The binder, an antibody Fv, covered a patch of a YugN-like family protein where two helices lay beside a stretch of strands and loops. The helix near the N-terminus offered charged side chains, the C-terminal helix offered leucines and small alanines, and the strands mixed acidic and nonpolar groups. Every structure here was computed, as was every judgment that a swap strengthened, weakened or preserved binding; nothing was measured.

Target sequence: MIIDDSGLKGLQAELADLDESSEKLGFVRWQWEYYRATYDLKIEDQPNREDYFLRINTRAVEGKLENPSAVLAVEDVYIGRASFPHGLDYESPIPDAILKSAKQKLAALKQLLA

Starting design: VH: QVQLLESGAVLARPGTSVKISCKASGFTFLLYWIHWVKQRPGQGLEWIGGNNAGRGETMYDPKFQGRVTITADTSTSTVFMELSSLRSEDTAVYYCARMGARRDNYWGQGTLVTVSS VL: DIQMTQSPSSLSASVGDRVTITCKASQDIDKFLSWYQQKPEKAPKSLIYYADDLEDGVPSRFSGSGSGTDYTLTISSLQPEDFATYYCLQTASFPFTFGGGTKVEIK

A model of the two together, with the target as the first chain:
């Protein structure tokens, strides 16, 4: 599921700032190339024993991700159900409570970077 | 090194307007909000508004809405604040600042605006 | 709007004393709070961001704490150069709001 009203799309920040701010909110950065990273937050639905991941996609618009001064732009924001061992299921419905929690974290990140 | 350099002191008459500037250097201008803060003599700090030139976003405190205009010139890395319909209570020092809940917050030196007949 | 109640409004203390300044928000601000020091006739200087993180170059005798609505700035051992007025600022929501300030005088 894409979160179209995240308020983050197009936001730019230096890698060091985005790492510090996202880590405070529980995100973990994943990187597999010099110009792209995702910031992932696990959201547990303990009553139903399901896990969801909130994923912020970013791309370097200046520099490479080995440089703390590289500038990342936020692209689309996704939320998906964890489908171990197959990755994320973006097609399954997201419970309203989980989506509300995700949007609260996105709003907090936007405000922290304000 | 980060600097926010404000324009010089202004003496103005009531009912007129003033436009003051804040030139940023030592950081990537388009990535940061620049805010304006008012401090009357012997008084506390009051947030006026802010601008993010990179996103084209501007916010104002409702108390100043309609009398203040905050703009930016990205080619000179400069933020402006224009305050109209000046009153005696607008006599204050006006600071520009990077401020917020993330690291590396900095303040300009302040611009004294004096409103007198 | 979020109201920030800062206390005390002023205090006097001796060099070496532990000084505590508090800010209370009218609603949960989730650590979106910063602390500033202002000396007479000078611009404010940033001390602490995100409630408890020290800015670079700030002496370790300064610390911040708190969560929710209640936040504290502590100076563990007051020095002569710490004579100043201290302000908190919430940045959880627009409009941003400052506390009323705390003037610290050294005897």
């Amino acid at each position: 599921m894409i979160i179209d009203d995240s308020g983050l799309k197009g936001l730019q920040a230096e890698l060091a700032d985005l790492d510090e701010s996202s880590e405070k909110l529980g995100f973990v950065r994943w990187q597999w190339e010099y110009y792209r990273a995702t910031y992932d937050l696990k959201i547990e639905d303990q009553p139903n024993r399901e896990d969801y991941f909130l994923r912020i996609n970013t791309r370097a618009v200046e520099g490479k991700l080995e440089n703390p001064s590289a500038v990342l732009a936020v692209e689309d924001v996704y939320i998906g159900r964890a489908s171990f061992p197959h990755g994320l299921d973006y097609e399954s419905p997201i419970p309203d409570a989980i989506l509300k929690s995700a949007k609260q974290k996105l709003a907090a990140l936007k405000q922290l970077l304000a | 090194q980060v600097q926010l350099l404000e324009s010089g002191a202004v003496l103005a008459r009531p009912g007129t307007s003033v436009k003051i500037s804040c030139k940023a250097s030592g950081f990537t201008f388009l990535l940061y909000w620049i805010h304006w803060v008012k401090q009357r003599p012997g008084q506390g700090l009051e947030w006026i508004g802010g601008n993010n030139a990179g996103r084209g976003e501007t916010m104002y405190d409702p108390k100043f809405q309609g009398r203040v205009t905050i703009t930016a010139d990205t080619s000179t890395s400069t933020v402006f604040m224009e305050l109209s319909s000046l009153r005696s209570e607008d006599t204050a020092v006006y600071y520009c600042a990077r401020m917020g809940a993330r690291r590396d917050n900095y303040w300009g030196q302040g611009t004294l605006v004096t409103v007198s007949s | 709007d979020i109201q920030m109640t800062q206390s005390p409004s002023s205090l006097s203390a001796s060099v070496g004393d532990r000084v505590t300044i508090t800010c209370k928000a009218s609603q949960d601000i989730d650590k979106f709070l910063s602390w500033y020091q202002q000396k007479p006739e000078k611009a404010p200087k940033s001390l602490i961001y995100y409630a408890d993180d020290l800015e670079d170059g700030v002496p370790s005798r300064f610390s911040g704490s708190g969560s929710g609505t209640d936040y504290t700035l502590t100076i563990s051992s007051l020095q002569p150069e710490d004579f100043a007025t201290y302000y908190c600022l919430q940045t959880a929501s627009f409009p941003f709001t400052f506390g009323g300030g705390t003037k610290v005088e050294i005897k």

Binder residues carry the prefix HC (heavy chain) or LC (light chain), and unprefixed residues belong to the target. Numbering runs sequentially along each chain, without an antibody numbering scheme. Each mutant was made from the running best and compared with it.

## Mutant 1: LC Phe96Trp

Following LC Phe96Trp, in CDR-L3, predicted affinity rose greatly. The phenylalanine had only grazed Gln111, whereas the tryptophan packed against Ala114 at the target's C-terminus. The larger indole probably reached nonpolar surface that the phenyl ring could not. Elsewhere, HC Arg55 gained a hydrogen bond to the Lys9 backbone and HC Leu31 lost its packing on Ala13. This mutant became the running best.

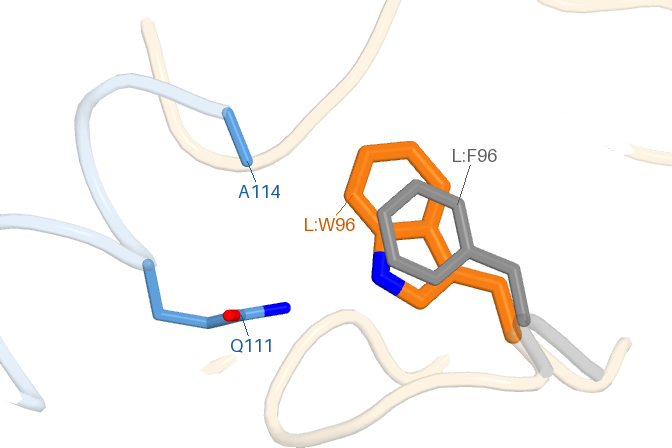
LC Phe96Trp with Gln111 and Ala114, showing the old side chain in gray, the new one in orange and target residues in blue. Dashes in these pictures mark polar contacts in a single prediction; the text goes by what most predictions agree on, which may be fewer bonds.

## Mutant 2: LC Asp53Glu

The computed verdict on LC Asp53Glu, in CDR-L2, was detrimental. Both acids formed a salt bridge with Lys24, and the glutamate even avoided the aspartate's closeness to the like-charged Glu20. The contacts therefore did not explain the loss, and the aspartate stayed.

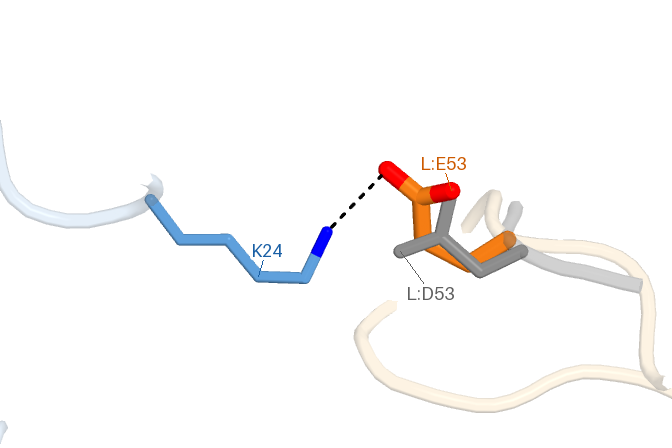
LC Asp53Glu with the target's Lys24.

## Mutant 3: LC Thr91Tyr

LC Thr91Tyr, in CDR-L3, was predicted to reduce affinity sharply. The threonine had hydrogen-bonded to Gln111 through its backbone, but the mutant could not be placed on the target with confidence. The bulky ring may have lacked room, although no reliable structure showed this. The swap was dropped.

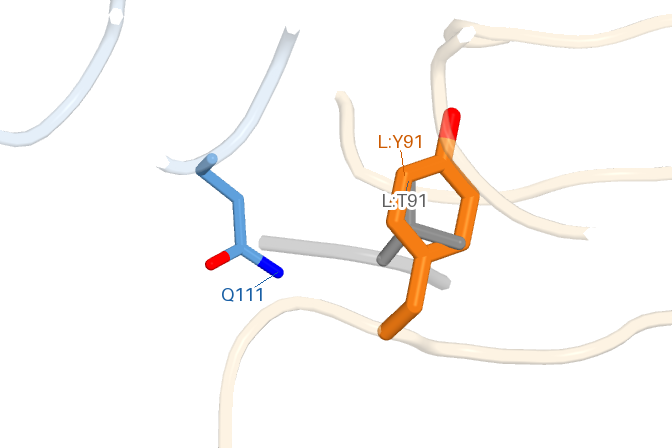
LC Thr91Tyr with the target's Gln111.

## Mutant 4: HC Thr28Arg

In the model, HC Thr28Arg, in CDR-H1, seemed to help binding. The threonine had made no lasting contact. The arginine formed salt bridges with Glu14 and Glu62, hydrogen-bonded to the Ser69 backbone and packed on Val71. A long cationic side chain apparently suited this site, its tip reaching the acids while its stem offered nonpolar surface. The mutant became the running best.

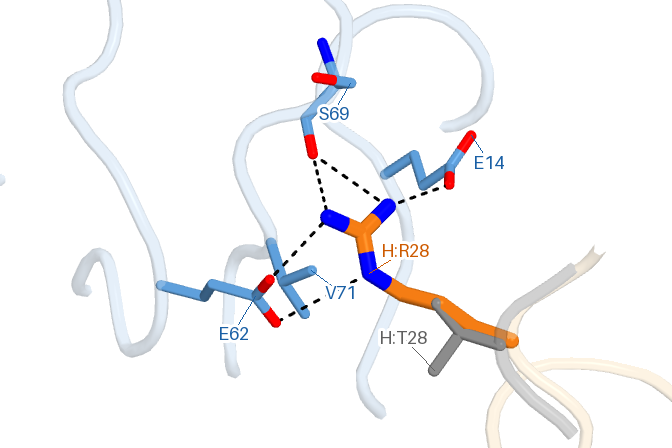
HC Thr28Arg with Glu14, Glu62, Ser69 and Val71.

## Mutant 5: HC Arg55Thr

The HC Arg55Thr mutant, altered in CDR-H2, was expected to bind about as strongly as the running best. The arginine had hydrogen-bonded to the backbones of Gly7 and Lys9 and packed on Leu11, while the threonine held no stable contact. Relief from repulsion between the arginine and nearby Lys110 may have offset those losses. The arginine was retained.

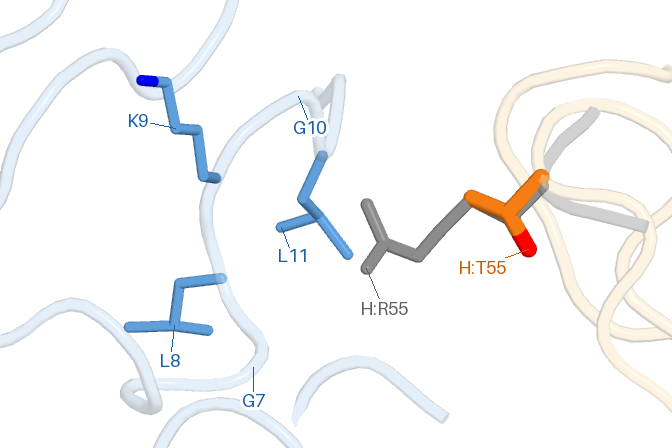
HC Arg55Thr with the target segment from Gly7 to Leu11.

## Mutant 6: HC Leu31Phe

With HC Leu31Phe, in CDR-H1, modelled affinity fell far below the running best. The ring kept the leucine's packing on Gln12, Glu14 and Val71 and added Ala13. However, HC Arg28 lost its hydrogen bond to Ser69, despite new packing on Glu14, and HC Arg55 lost its bond to Lys9. The extra bulk may have pushed these neighbors out of position. The leucine stayed.

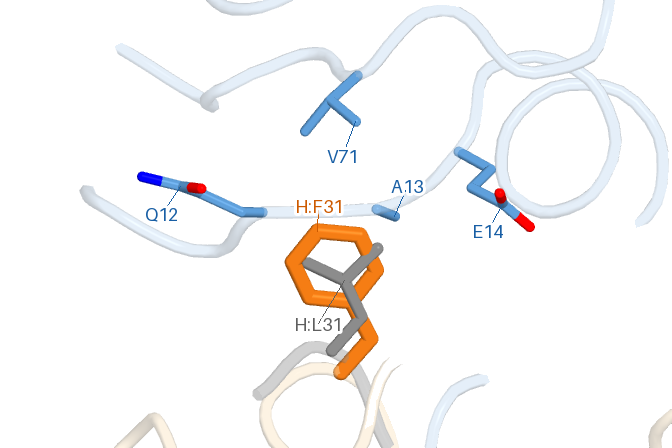
HC Leu31Phe with Gln12, Ala13, Glu14 and Val71.

## Mutant 7: LC Phe32Leu

Predicted affinity increased after LC Phe32Leu, in CDR-L1. The leucine kept the packing on Ala108 and Leu112 but gave up that on Gln111. LC Trp96 gained a hydrogen bond to Gln111 as LC Thr91 lost its own, LC Tyr50 gained one to the Lys24 backbone, and HC Arg55 no longer lay close to Lys110. The smaller side chain perhaps let the surrounding loops settle better against the helices. This became the running best.

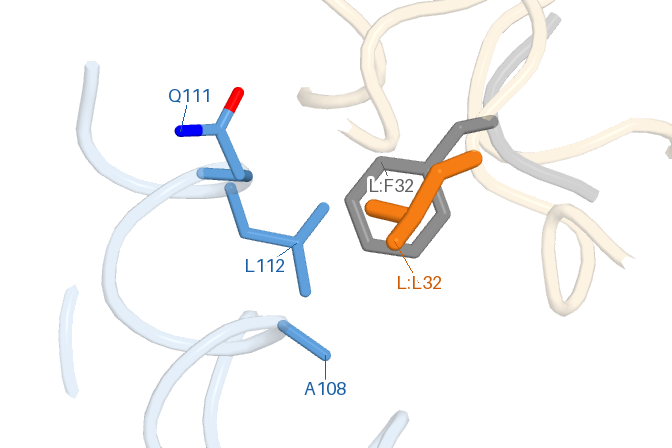
LC Phe32Leu with Ala108, Gln111 and Leu112.

## Mutant 8: LC Ala92Met

The computation judged LC Ala92Met, in CDR-L3, inconsequential. The alanine had brushed Gln111, and the methionine merely brushed both Gln111 and Ala108, while LC Leu32 picked up packing on Gln111. The added length probably buried little surface, and the swap was not kept.

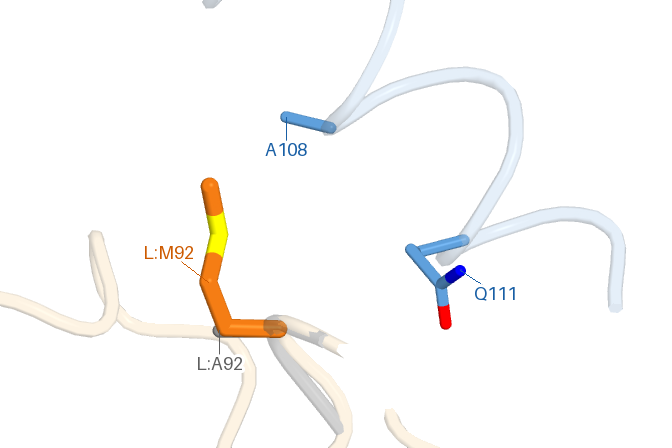
LC Ala92Met with Ala108 and Gln111.

## Mutant 9: HC Arg28Lys

HC Arg28Lys was predicted to preserve the affinity of the running best. The lysine reproduced both salt bridges, the Ser69 hydrogen bond and the Val71 packing. It also packed on Glu14, to which HC Tyr32 gained a hydrogen bond. Reach and positive charge thus seemed to matter more than the guanidinium group itself. The arginine remained.

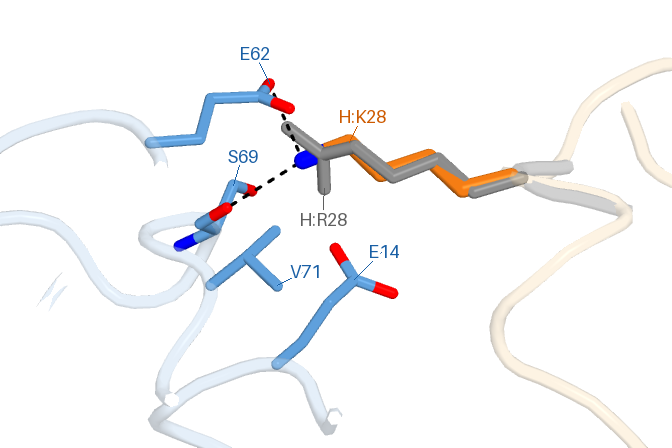
HC Arg28Lys with Glu14, Glu62, Ser69 and Val71.

## Mutant 10: LC Thr91Pro

LC Thr91Pro appeared neutral for binding in the model. By now the threonine only skimmed Gln111, and the proline did the same. Set beside the tyrosine mutant, this suggested that the position needed compactness more than a hydroxyl. The threonine was kept.

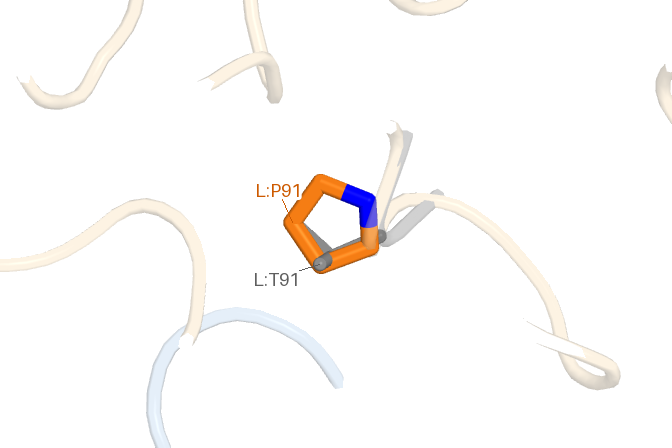
LC Thr91Pro, with no target residue near enough to be drawn.

## Mutant 11: LC Tyr50Glu

The LC Tyr50Glu mutant, altered in CDR-L2, was expected to bind much less strongly. The glutamate still packed on Lys24 and Leu112, but traded the hydrogen bond to the Lys24 backbone for a salt bridge with its side chain. HC Arg102 gained packing on Leu112 and lost its bond to the Leu113 backbone, while LC Leu32 lost Ala108 and HC Leu31 lost Glu14. An ion pair was apparently a poor substitute for a broad ring between the helices. The swap was discarded.

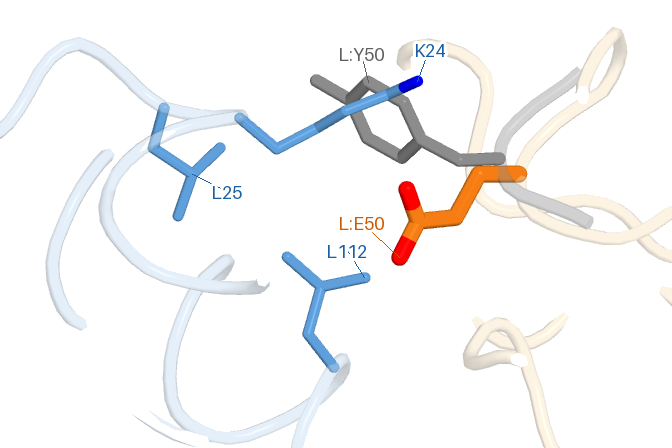
LC Tyr50Glu with Lys24, Leu25 and Leu112.

## Mutant 12: LC Ala92Tyr

With LC Ala92Tyr, computed affinity roughly matched the running best. Like the alanine, the tyrosine hardly met Gln111, and elsewhere HC Arg55 drew near Lys110 again. Two large replacements had now made little difference, suggesting that this side chain pointed away from the main interface. The alanine stayed.

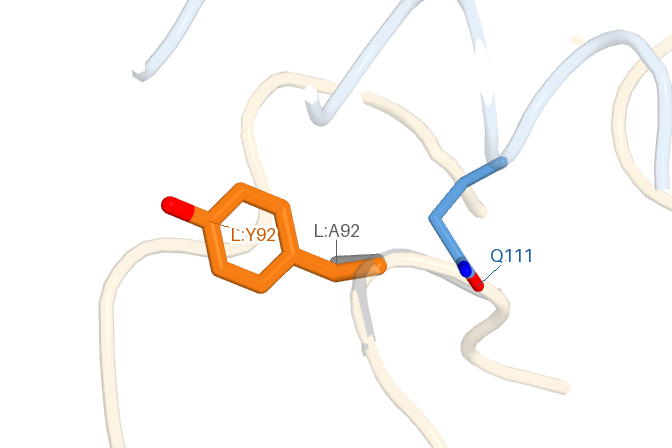
LC Ala92Tyr with the target's Gln111.

## Mutant 13: HC Leu31Ile

Predicted affinity was maintained after HC Leu31Ile. The isoleucine kept Gln12 and Val71 and exchanged packing on Glu14 for Ala13. HC Tyr32 gained a hydrogen bond to Glu14, and HC Arg55 approached Lys110. Since phenylalanine had also reached Ala13, its penalty more likely arose from size or shape than from that contact. The leucine was retained.

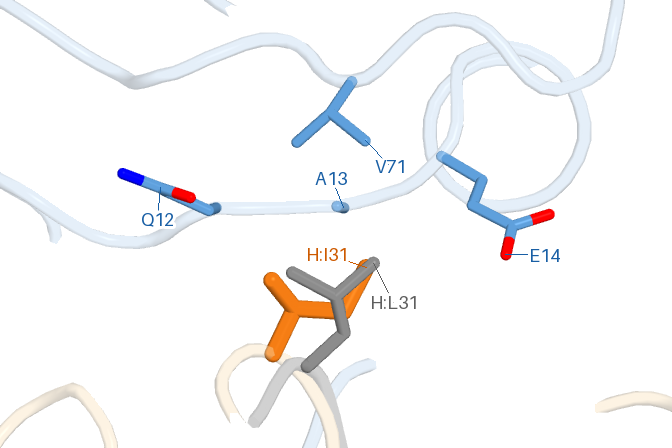
HC Leu31Ile with Gln12, Ala13, Glu14 and Val71.

## Mutant 14: LC Tyr50Asn

The modelled verdict on LC Tyr50Asn was strongly detrimental. The asparagine packed only on Lys24, losing both Leu112 and the backbone hydrogen bond, although HC Arg102 gained packing on Leu112. Because this replacement was neutral, charge alone was unlikely to explain the glutamate result. Both lacked the ring and its hydrogen bond, and the tyrosine stayed.

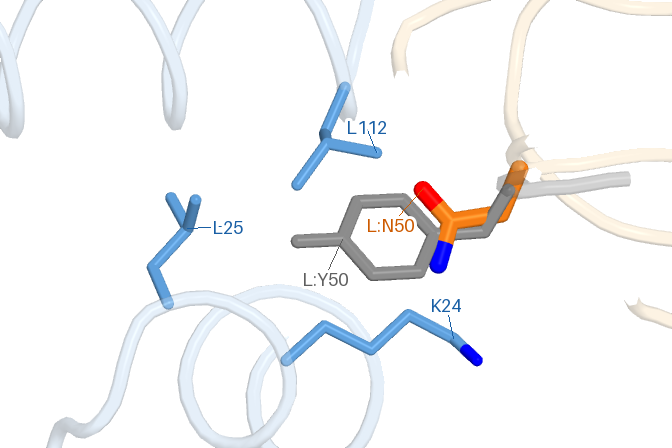
LC Tyr50Asn with Lys24, Leu25 and Leu112.

## Mutant 15: HC Ala101Gly

HC Ala101Gly, in CDR-H3, was predicted to leave affinity about unchanged. Both residues made only glancing contact with Leu112. Yet HC Arg102 lost its hydrogen bonds to the Leu112 and Leu113 backbones, LC Tyr50 lost its packing on Leu112, and HC Arg55 neared Lys110. Why these changes cost so little was unclear. The swap was not adopted.

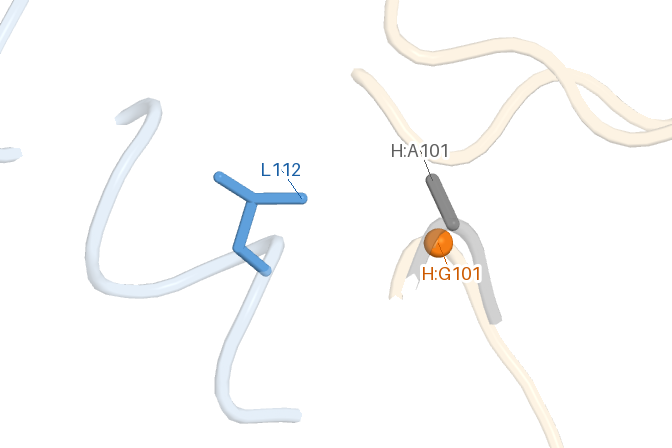
HC Ala101Gly with the target's Leu112.

## Mutant 16: HC Glu57Ile

HC Glu57Ile, in CDR-H2, seemed neither to help nor to hurt modelled binding. The glutamate's salt bridge with Lys110 vanished, the isoleucine found no steady partner, and HC Arg102 lost its bond to Leu113. The ion pair may have barely repaid the cost of desolvating its charges. The glutamate remained.

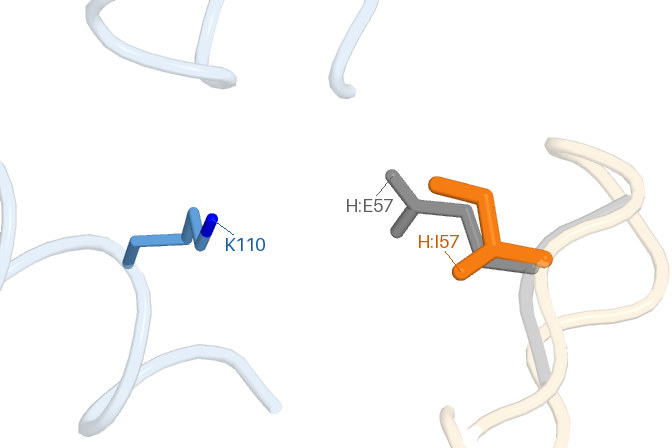
HC Glu57Ile with the target's Lys110.

## Mutant 17: LC Leu32Ile

The LC Leu32Ile mutant was expected to bind about as well as the running best. Both isomers packed on Ala108 and Leu112, so the branching point seemed unimportant on this face of the helix. The leucine was kept.

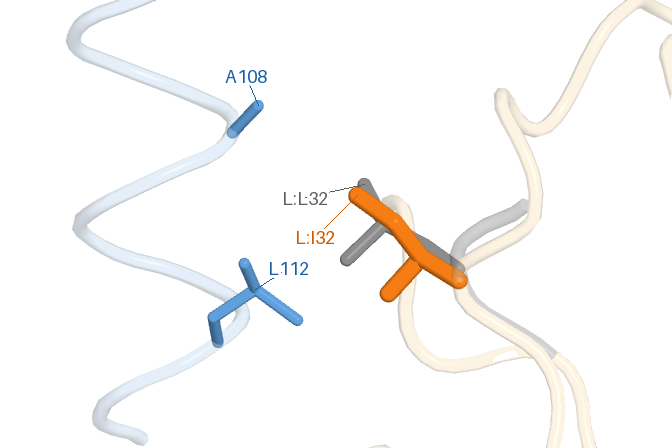
LC Leu32Ile with Ala108 and Leu112.

## The resulting design

The best design overall combined LC Phe96Trp, HC Thr28Arg and LC Phe32Leu. It was predicted to bind far better than the start, with a confidently modelled interface.

Final design: VH: QVQLLESGAVLARPGTSVKISCKASGFRFLLYWIHWVKQRPGQGLEWIGGNNAGRGETMYDPKFQGRVTITADTSTSTVFMELSSLRSEDTAVYYCARMGARRDNYWGQGTLVTVSS VL: DIQMTQSPSSLSASVGDRVTITCKASQDIDKLLSWYQQKPEKAPKSLIYYADDLEDGVPSRFSGSGSGTDYTLTISSLQPEDFATYYCLQTASFPWTFGGGTKVEIK

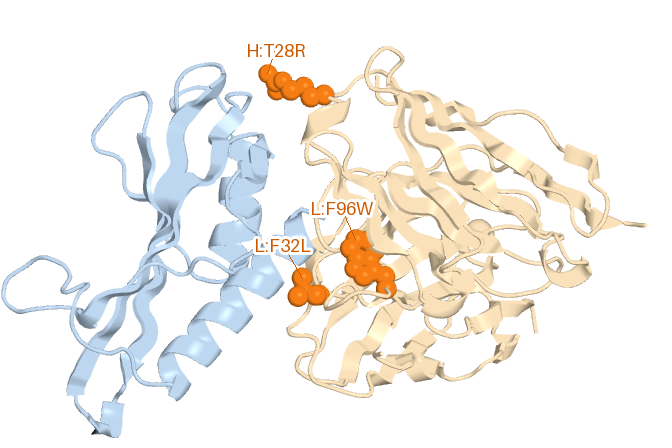
The whole final complex, with the target in pale blue, the binder in pale orange and side chains that differ from the start as orange spheres.

## What the target wanted

Along the C-terminal helix, the predictions favored tryptophan at LC 96, against Ala114 and Gln111, and leucine or isoleucine at LC 32, against Ala108 and Leu112. Between the helices they favored tyrosine at LC 50, spanning Lys24 and Leu112, with aspartate at LC 53. On the strand side they favored arginine or lysine at HC 28, reaching Glu14 and Glu62, and leucine or isoleucine at HC 31.

HC Tyr32, Trp33, Arg102 and Arg103 and LC Tyr49 and Phe94 also contacted the target but were never varied. LC 92 and HC 55, 57 and 101 tolerated the swaps tried, without predicted gain.

The predictions argued against aromatic bulk at HC 31 and LC 91, smaller polar residues at LC 50, and a longer acid at LC 53. A new contact or salt bridge did not guarantee improvement, and side chains seemed to do best when their size fitted the site and left their neighbors well placed.